# Editing a Nanobody Against a RelE/ParE Family Toxin

A tryptophan, projecting from a β-strand, was the most distinctive residue of the site studied here. Around it lay tyrosines, alanines and several acidic side chains. The target was a type II toxin-antitoxin system RelE/ParE family toxin from unclassified Euryarchaeota, possibly a single domain of it, and the binder was a nanobody.

Target sequence: MAKPKLLGIDYAAEAAPVLEEWRRSAREGDGKEKRLAKAKLKSLATFETRAWTNPLTAGDPVAKDRWPGILVRDYGDDIPNLFRFELAERWRGYYSLVGEPGGARVWILYLWDHRMYSKQSGYSKK

Starting nanobody: DVQLVESGGGLVQPGGSLRLSCAASESIFRSLNMAWYRQGPGEQRELVAVIYRNGREKYADSVKGRFTISRDNAKNMVYLLMSNLRPEDTAVYYCNRNSNGPWGQGTQVTVSS

Folding the sequences together gives this model.
Amino acid sequence: MAKPKLLGIDYAAEAAPVLEEWRRSAREGDGKEKRLAKAKLKSLATFETRAWTNPLTAGDPVAKDRWPGILVRDYGDDIPNLFRFELAERWRGYYSLVGEPGGARVWILYLWDHRMYSKQSGYSKK
Amino acid sequence: DVQLVESGGGLVQPGGSLRLSCAASESIFRSLNMAWYRQGPGEQRELVAVIYRNGREKYADSVKGRFTISRDNAKNMVYLLMSNLRPEDTAVYYCNRNSNGPWGQGTQVTVSS
């Protein structure tokens, strides 16, 4: 399987503020807050390295009938696929690999803590 | 290079209106969505409104019914029409492609009697 030429990794509207908050906490947080933010940022950097190596294997594919409902409402047909990946502190991320002229781009759509992930994905068990 | 330019802010009285503009490069504008954020004094940056590639709009609860996001794909522009402004809307407003990339200078909105 030929992997696409990856042109970049971007953070969508719902994910970008989460990343900004982690960066603020890593700079300005006290003790535990700073440590946890740094761990999450390090795990995200590790994920980004995997995605640059091969975006098709950096995360786990999510079948369309198991896409979280909020994602279907927000994006609908605008994304061709969905992948999930794990981060430090029981966080999860979702991304889509979207084609562009010259290659493809990884779009990180959501970054969820454990509680939000369980809430948004647990219902699909039925 | 320079990718985002916000403008249109100013000083207005409560109940007033402003229209913010965001000029973006084509590469930024091709993103899945574009959004407006704001940061008030001593506060964290918060998402205000999103416009998706397919034209769907999403708003923070605090601005629903008062703010309208729109886009002009031919000009690579995103707009935020703010109506019935309140003092708590005072902030620096930023637009972005939902990337963690660099932020622009923003445009200041001050709502004061």

Nothing was measured: every structure and outcome came from prediction. Numbering is sequential along each chain, without an antibody scheme.

A script chose the edits, applying each round to the best design so far, called the current lead. Because edits came in groups, explanations are inferences. Edited residues belong to the binder, and their contact partners to the target.

## Round 1

Y52G, R56D and N100E changed the starting design. In CDR2, Tyr52 had rested against the target's Asp74 and Tyr75, and Arg56 had hydrogen-bonded to the Arg73 backbone; Asn100 in CDR3 had touched Tyr11. Computed binding went down, and no reliable pose emerged. Added carboxylates probably suited this acidic surface poorly.

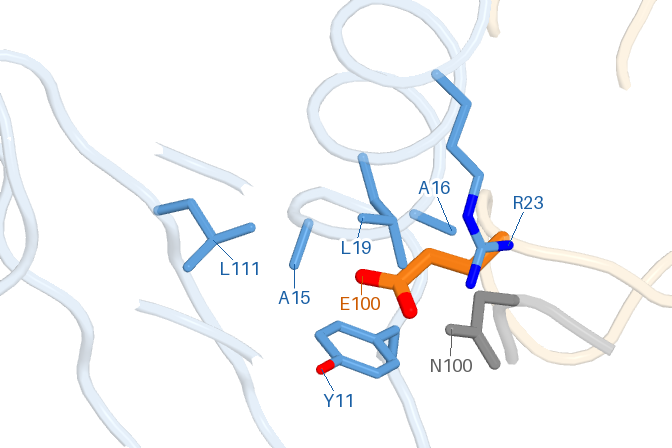
N100E near the target's Tyr11 and Ala16, with the old side chain gray, the new one orange and target residues blue. Only one of the repeated predictions is pictured each time, with dashes for its possible hydrogen bonds; the text follows the consensus of the predictions, so the two can differ.

## Round 2

S31W replaced a CDR1 serine lying against the target's Trp107. K58A removed a CDR2 lysine paired with Glu14 and Asp74, and N98I altered a CDR3 residue beside Ala12 and Ala13. The combination was predicted to weaken binding. The nanobody's placement became uncertain, perhaps because alanine could not supply the salt bridges.

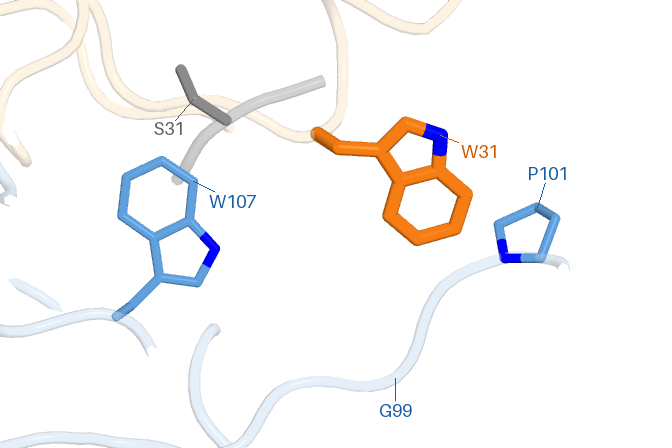
S31W near the target's Gly99, Pro101 and Trp107.

## Round 3

S31M and N98Y revisited the contacts with the target's Trp107 and alanines, while L32K replaced a CDR1 leucine nestled among Tyr75, Ile79 and Trp107. These edits were predicted to destabilize the complex, leaving no trustworthy pose. Burying a charge among hydrophobic side chains may have been costly.

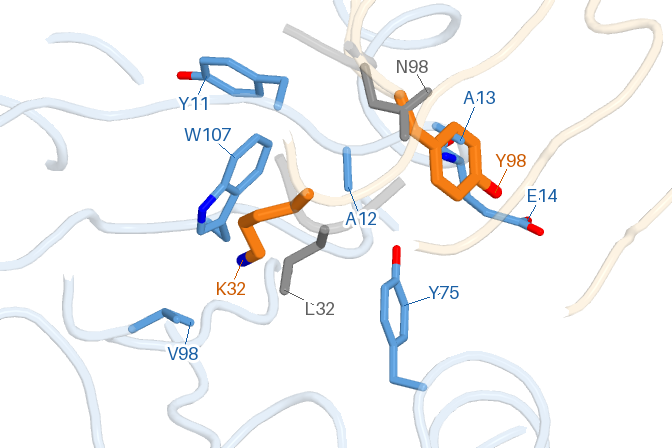
L32K and N98Y with the target's Ala12, Tyr75 and Trp107.

## Round 4

L32E changed the same leucine, N54L removed a CDR2 hydrogen bond to the target's Asp78, and S99E altered a CDR3 residue bonded backbone to backbone with Tyr11. Affinity was expected to fall. No binding mode was clear, though a carboxylate in the hydrophobic patch and a leucine facing aspartate both seemed mismatched.

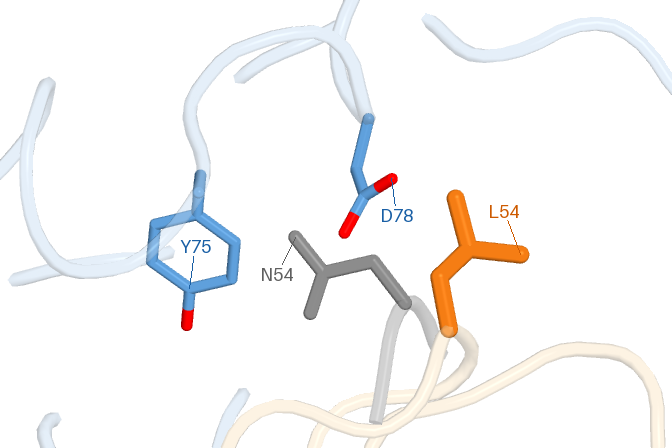
N54L beside the target's Tyr75 and Asp78.

## Round 5

L32Y enlarged the leucine, R53H replaced a CDR2 arginine that grazed the target's Asp78, and S99G trimmed the residue paired with Tyr11. The set was predicted to be harmful. Without a dependable pose, crowding by tyrosine and loosening by glycine remained only possibilities.

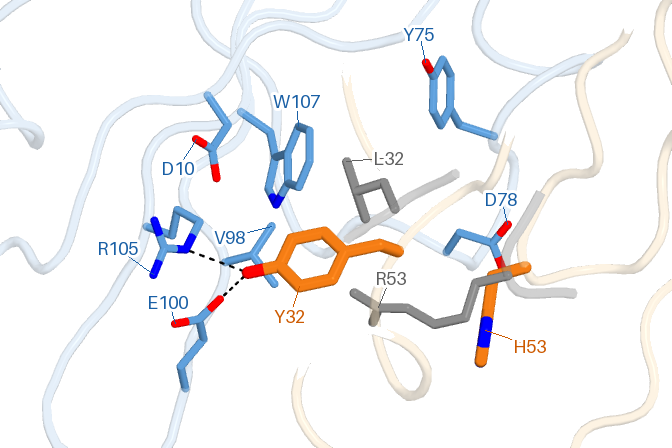
L32Y and R53H with the target's Tyr75, Asp78 and Trp107.

## Round 6

R56W and N100I put hydrophobic side chains where polar ones had met the target's Arg73 backbone and Tyr11. Computed binding dropped, and the model could not place the nanobody with confidence. Losing arginine's charge near the acidic loop may have contributed.

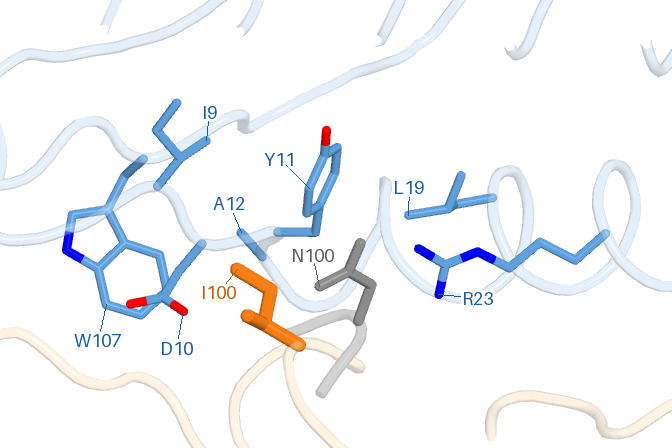
N100I near the target's Asp10, Tyr11 and Ala12.

## Round 7

N54K changed the asparagine bonded to the target's Asp78, and S99H the serine paired with Tyr11. The pair was predicted to strengthen binding and became the current lead.

The binder's Lys54 formed a salt bridge with Asp77 while lying against Asp78. Its His99 gave up the backbone bond but reached Tyr11, Ala16 and Leu19 and hydrogen-bonded to Arg23. Complementary charge, broader packing or both could explain the gain.

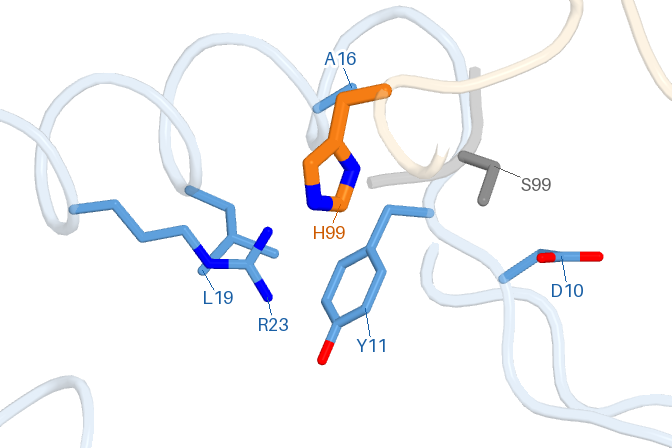
S99H with the target's Tyr11, Ala16, Leu19 and Arg23.

## Round 8

L32I reshaped the leucine in the hydrophobic patch, while R56Y and K58S replaced residues that now both formed salt bridges with the target's Asp74. The edits were expected to reduce affinity sharply. No credible pose remained, plausibly because CDR2 had lost much of its attraction to the acidic surface.

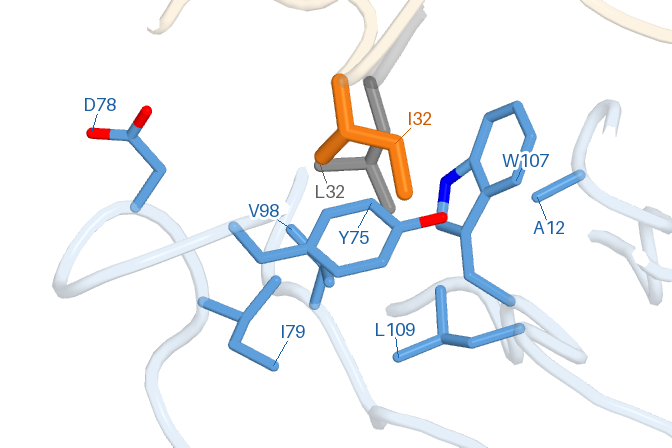
L32I among the target's Tyr75, Ile79 and Trp107.

## Round 9

L32Y and N100I returned alongside Y52R. The binder's Leu32 still lay against Trp107, Tyr52 now hydrogen-bonded to Glu14 and Asp74, and Asn100 to Asp10. Computed binding fell steeply, with no settled pose. Any benefit from the added positive charge was apparently outweighed by disturbed packing or lost hydrogen bonds.

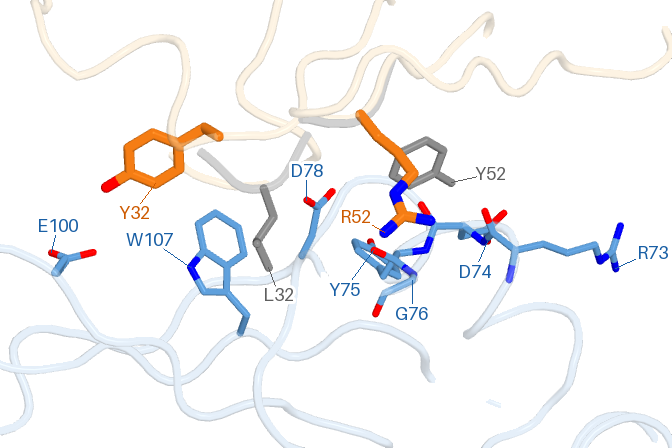
L32Y and Y52R with the target's Asp74, Tyr75 and Trp107.

## Round 10

K54D reversed the charge facing the target's Asp77, R56Y removed a salt bridge to Asp74, and H99A shortened the side chain reaching Ala16 and Leu19. Together they were predicted to be very harmful. The pose was unresolved; repulsion from the acidic loop and reduced packing were likely contributors.

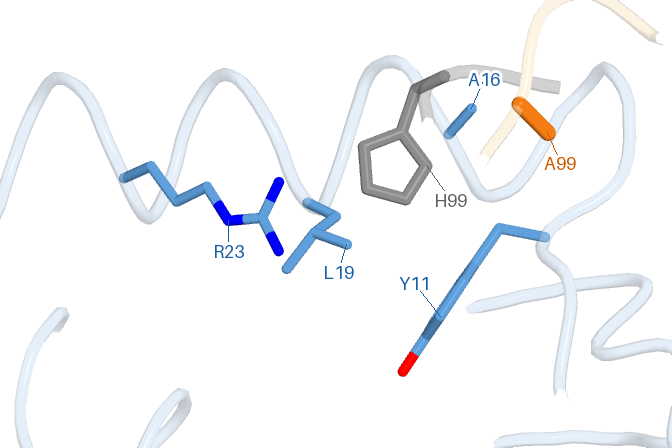
H99A near the target's Tyr11, Ala16 and Leu19.

## Round 11

K58W replaced the lysine bridging the target's Glu14 and Asp74, while N98I and N100V replaced asparagines now hydrogen-bonded to Asp10. The variant was predicted to destabilize the complex severely and had no convincing pose. None of the new side chains was well equipped to partner a carboxylate.

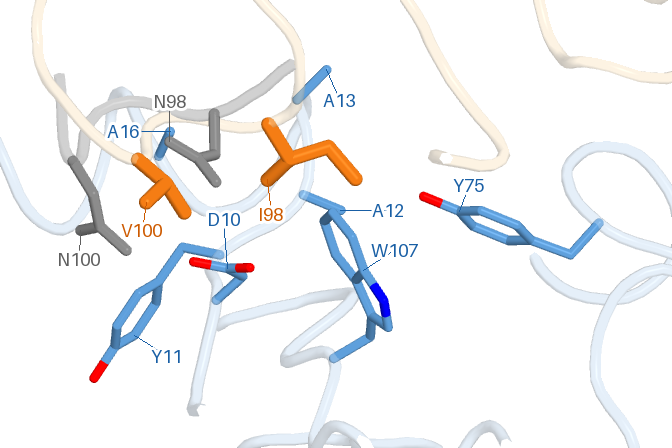
N98I and N100V with the target's Asp10, Tyr11 and Trp107.

## Round 12

Y52H and K58N altered both partners of the target's Glu14 and Asp74, and N98F changed a partner of Asp10. A large loss of affinity was expected, and the docking geometry was uncertain. Histidine and asparagine, though polar, may not have matched the reach or charge they replaced.

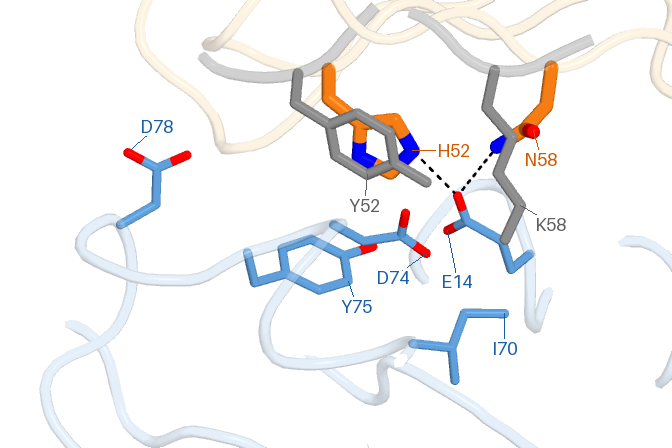
Y52H and K58N near the target's Glu14, Asp74 and Tyr75.

## Round 13

R30N changed a CDR1 arginine with no lasting target contact. N33R replaced a CDR1 hydrogen-bond partner of the target's Tyr75, and Y52S shrank the ring lying against Asp74 and Tyr75. Computed binding went up greatly, making this the current lead.

The binder's Asn30 touched Pro101, Arg33 reached Glu14 while bonding to and lying along Tyr75, and Ser52 hydrogen-bonded to Asp78. Its Leu32 and Arg53 gained hydrogen bonds to Glu100 and Gly99, while framework contacts with Pro17, Glu20 and Glu21 disappeared. The nanobody seemed to have shifted toward the target's Pro101 loop.

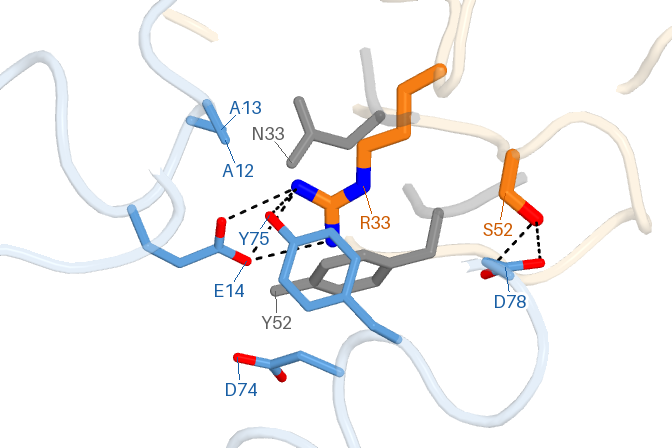
N33R and Y52S with the target's Glu14, Tyr75 and Asp78.

## Round 14

L32I altered a leucine whose contacts now included the target's Asp78, Val98 and Glu100. R33I removed the arginine spanning Glu14 and Tyr75, and S52Y replaced the serine bonded to Asp78. Binding was predicted to weaken markedly.

The binder's Ile32 kept only Tyr75, Ile79 and Trp107, Ile33 met Ala12 and Ala13, and Tyr52 returned to Asp74 and Tyr75. Contacts with Gly99 and Pro101 vanished, suggesting that the shift had been undone.

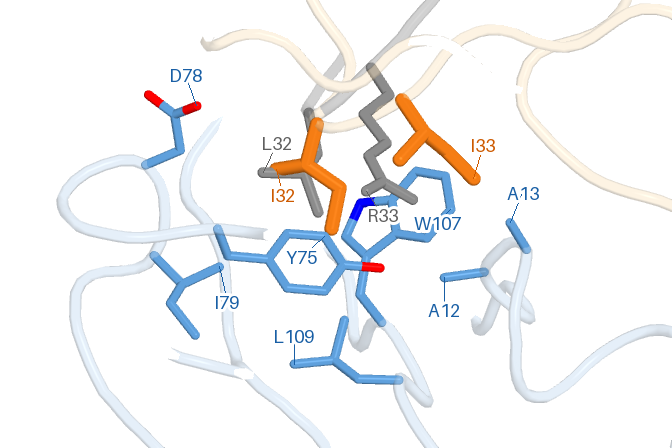
L32I and R33I with the target's Ala12, Tyr75 and Trp107.

## Round 15

S31N changed a serine that brushed the target's Glu100 and Trp107, and R33N removed the salt bridge to Glu14. R56W replaced an arginine now holding Asp78 and the Tyr75 backbone. Computed binding went far down, with no reliable pose, probably reflecting the loss of long, charged hydrogen-bond donors.

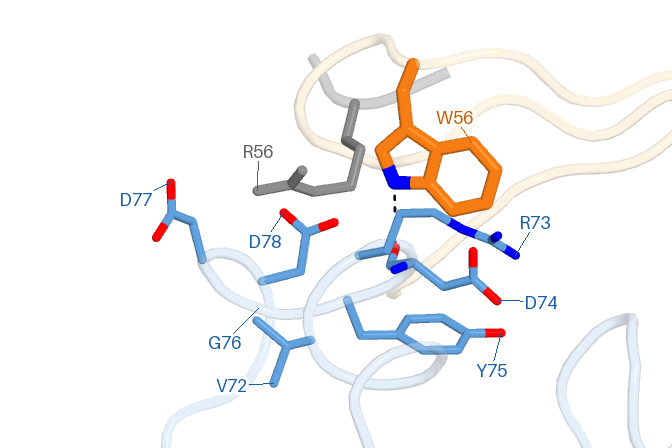
R56W beside the target's Asp74, Tyr75 and Asp78.

## Round 16

S52F replaced the serine bonded to the target's Asp78, E57I a CDR2 glutamate without steady contacts, and H99M a histidine now touching only Ala16. The edits were predicted to be helpful and were carried into the current lead.

The binder's Phe52 lay against Tyr75 and Asp78, while Met99 covered Ala13, Ala16 and Pro17 and restored the backbone bond to Tyr11. Its Ile57 stayed clear of the target, Ser31 bonded to Glu100, and Arg33 traded its polar contacts for packing on Trp107. Better nonpolar packing may have outweighed those lost bonds.

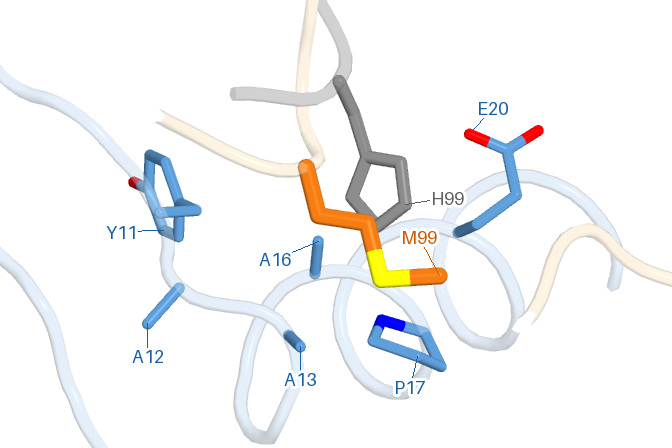
H99M with the target's Tyr11, Ala13, Ala16 and Pro17.

## Round 17

R56M removed the arginine gripping the target's Asp78 and the backbone of Asp74 and Tyr75. N98Y enlarged an asparagine bonded to Asp10 beside Trp107. The pair was expected to reduce affinity greatly, and no pose was dependable. Methionine offered length without charge, and tyrosine may have been too bulky.

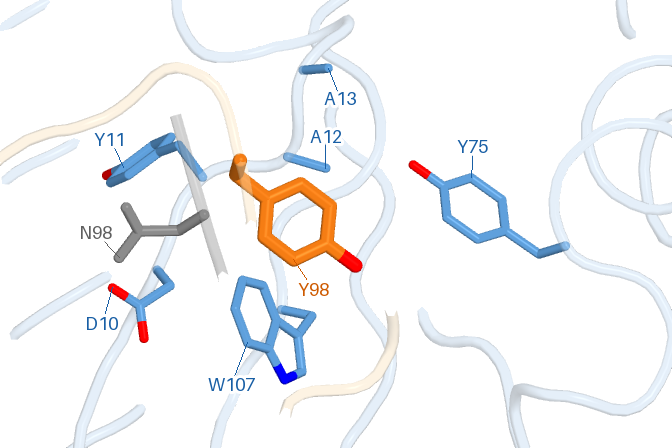
N98Y near the target's Asp10, Tyr11 and Trp107.

## Round 18

R33T shortened the side chain on the target's Trp107, F52L removed the ring against Tyr75 and Asp78, and R53V eliminated a partner of the Gly99 backbone. This was predicted to destabilize the complex substantially.

The binder's Leu52 kept the same neighbours, but Thr33 scarcely reached Trp107 and Val53 only skimmed Asp78. Its Asn30 and Ser31 lost Pro101 and Glu100, so the shorter side chains may have loosened that edge of the interface.

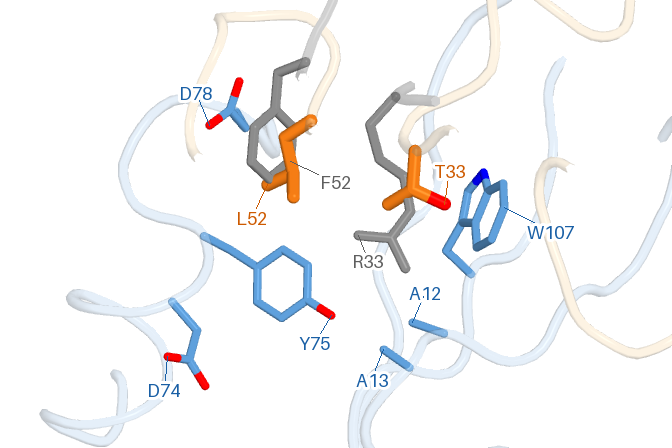
F52L and R33T with the target's Tyr75, Asp78 and Trp107.

## What the target wants from a binder

The best design came from round 16 and carried R30N, N33R, S52F (originally Tyr52), N54K, E57I and H99M (originally Ser99). Its interface was confidently modelled, and its computed binding was far above the start.

Final nanobody: DVQLVESGGGLVQPGGSLRLSCAASESIFNSLRMAWYRQGPGEQRELVAVIFRKGRIKYADSVKGRFTISRDNAKNMVYLLMSNLRPEDTAVYYCNRNMNGPWGQGTQVTVSS

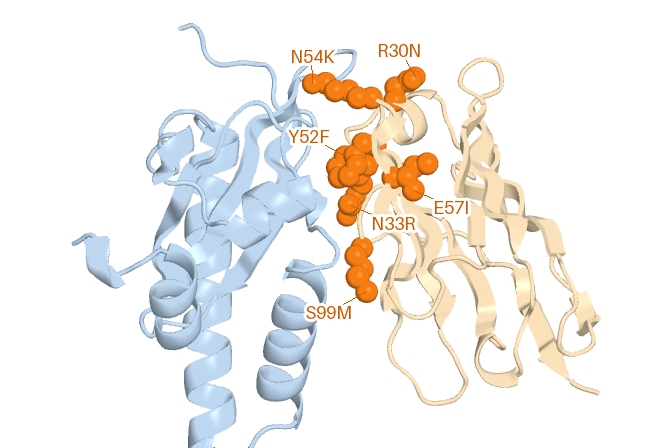
The final complex, with the target pale blue, the binder pale orange and side chains differing from the start as orange spheres.

The predictions favored hydrophobic packing bordered by basic and polar residues. On the binder, Leu32 filled the patch at the target's Ile79, Val98 and Trp107, with Arg33 also against the tryptophan. Position 52 accommodated serine or phenylalanine, depending on context, and position 99 did best in designs with histidine or methionine reaching the target's Ala16 helix.

Around the target's Asp74 to Asp78, the predictions favored the binder's Lys54, Arg56 and Lys58, with Arg53 holding the target's Gly99 backbone. The binder's Arg97, Asn98 and Asn100 supplied polar partners for Asp10 and Tyr11.

The predictions argued against adding acidic residues, replacing Leu32, removing the charges at binder positions 56 and 58, or putting hydrophobic side chains at 98 and 100. Since no edit was tested alone, these preferences rest on combinations.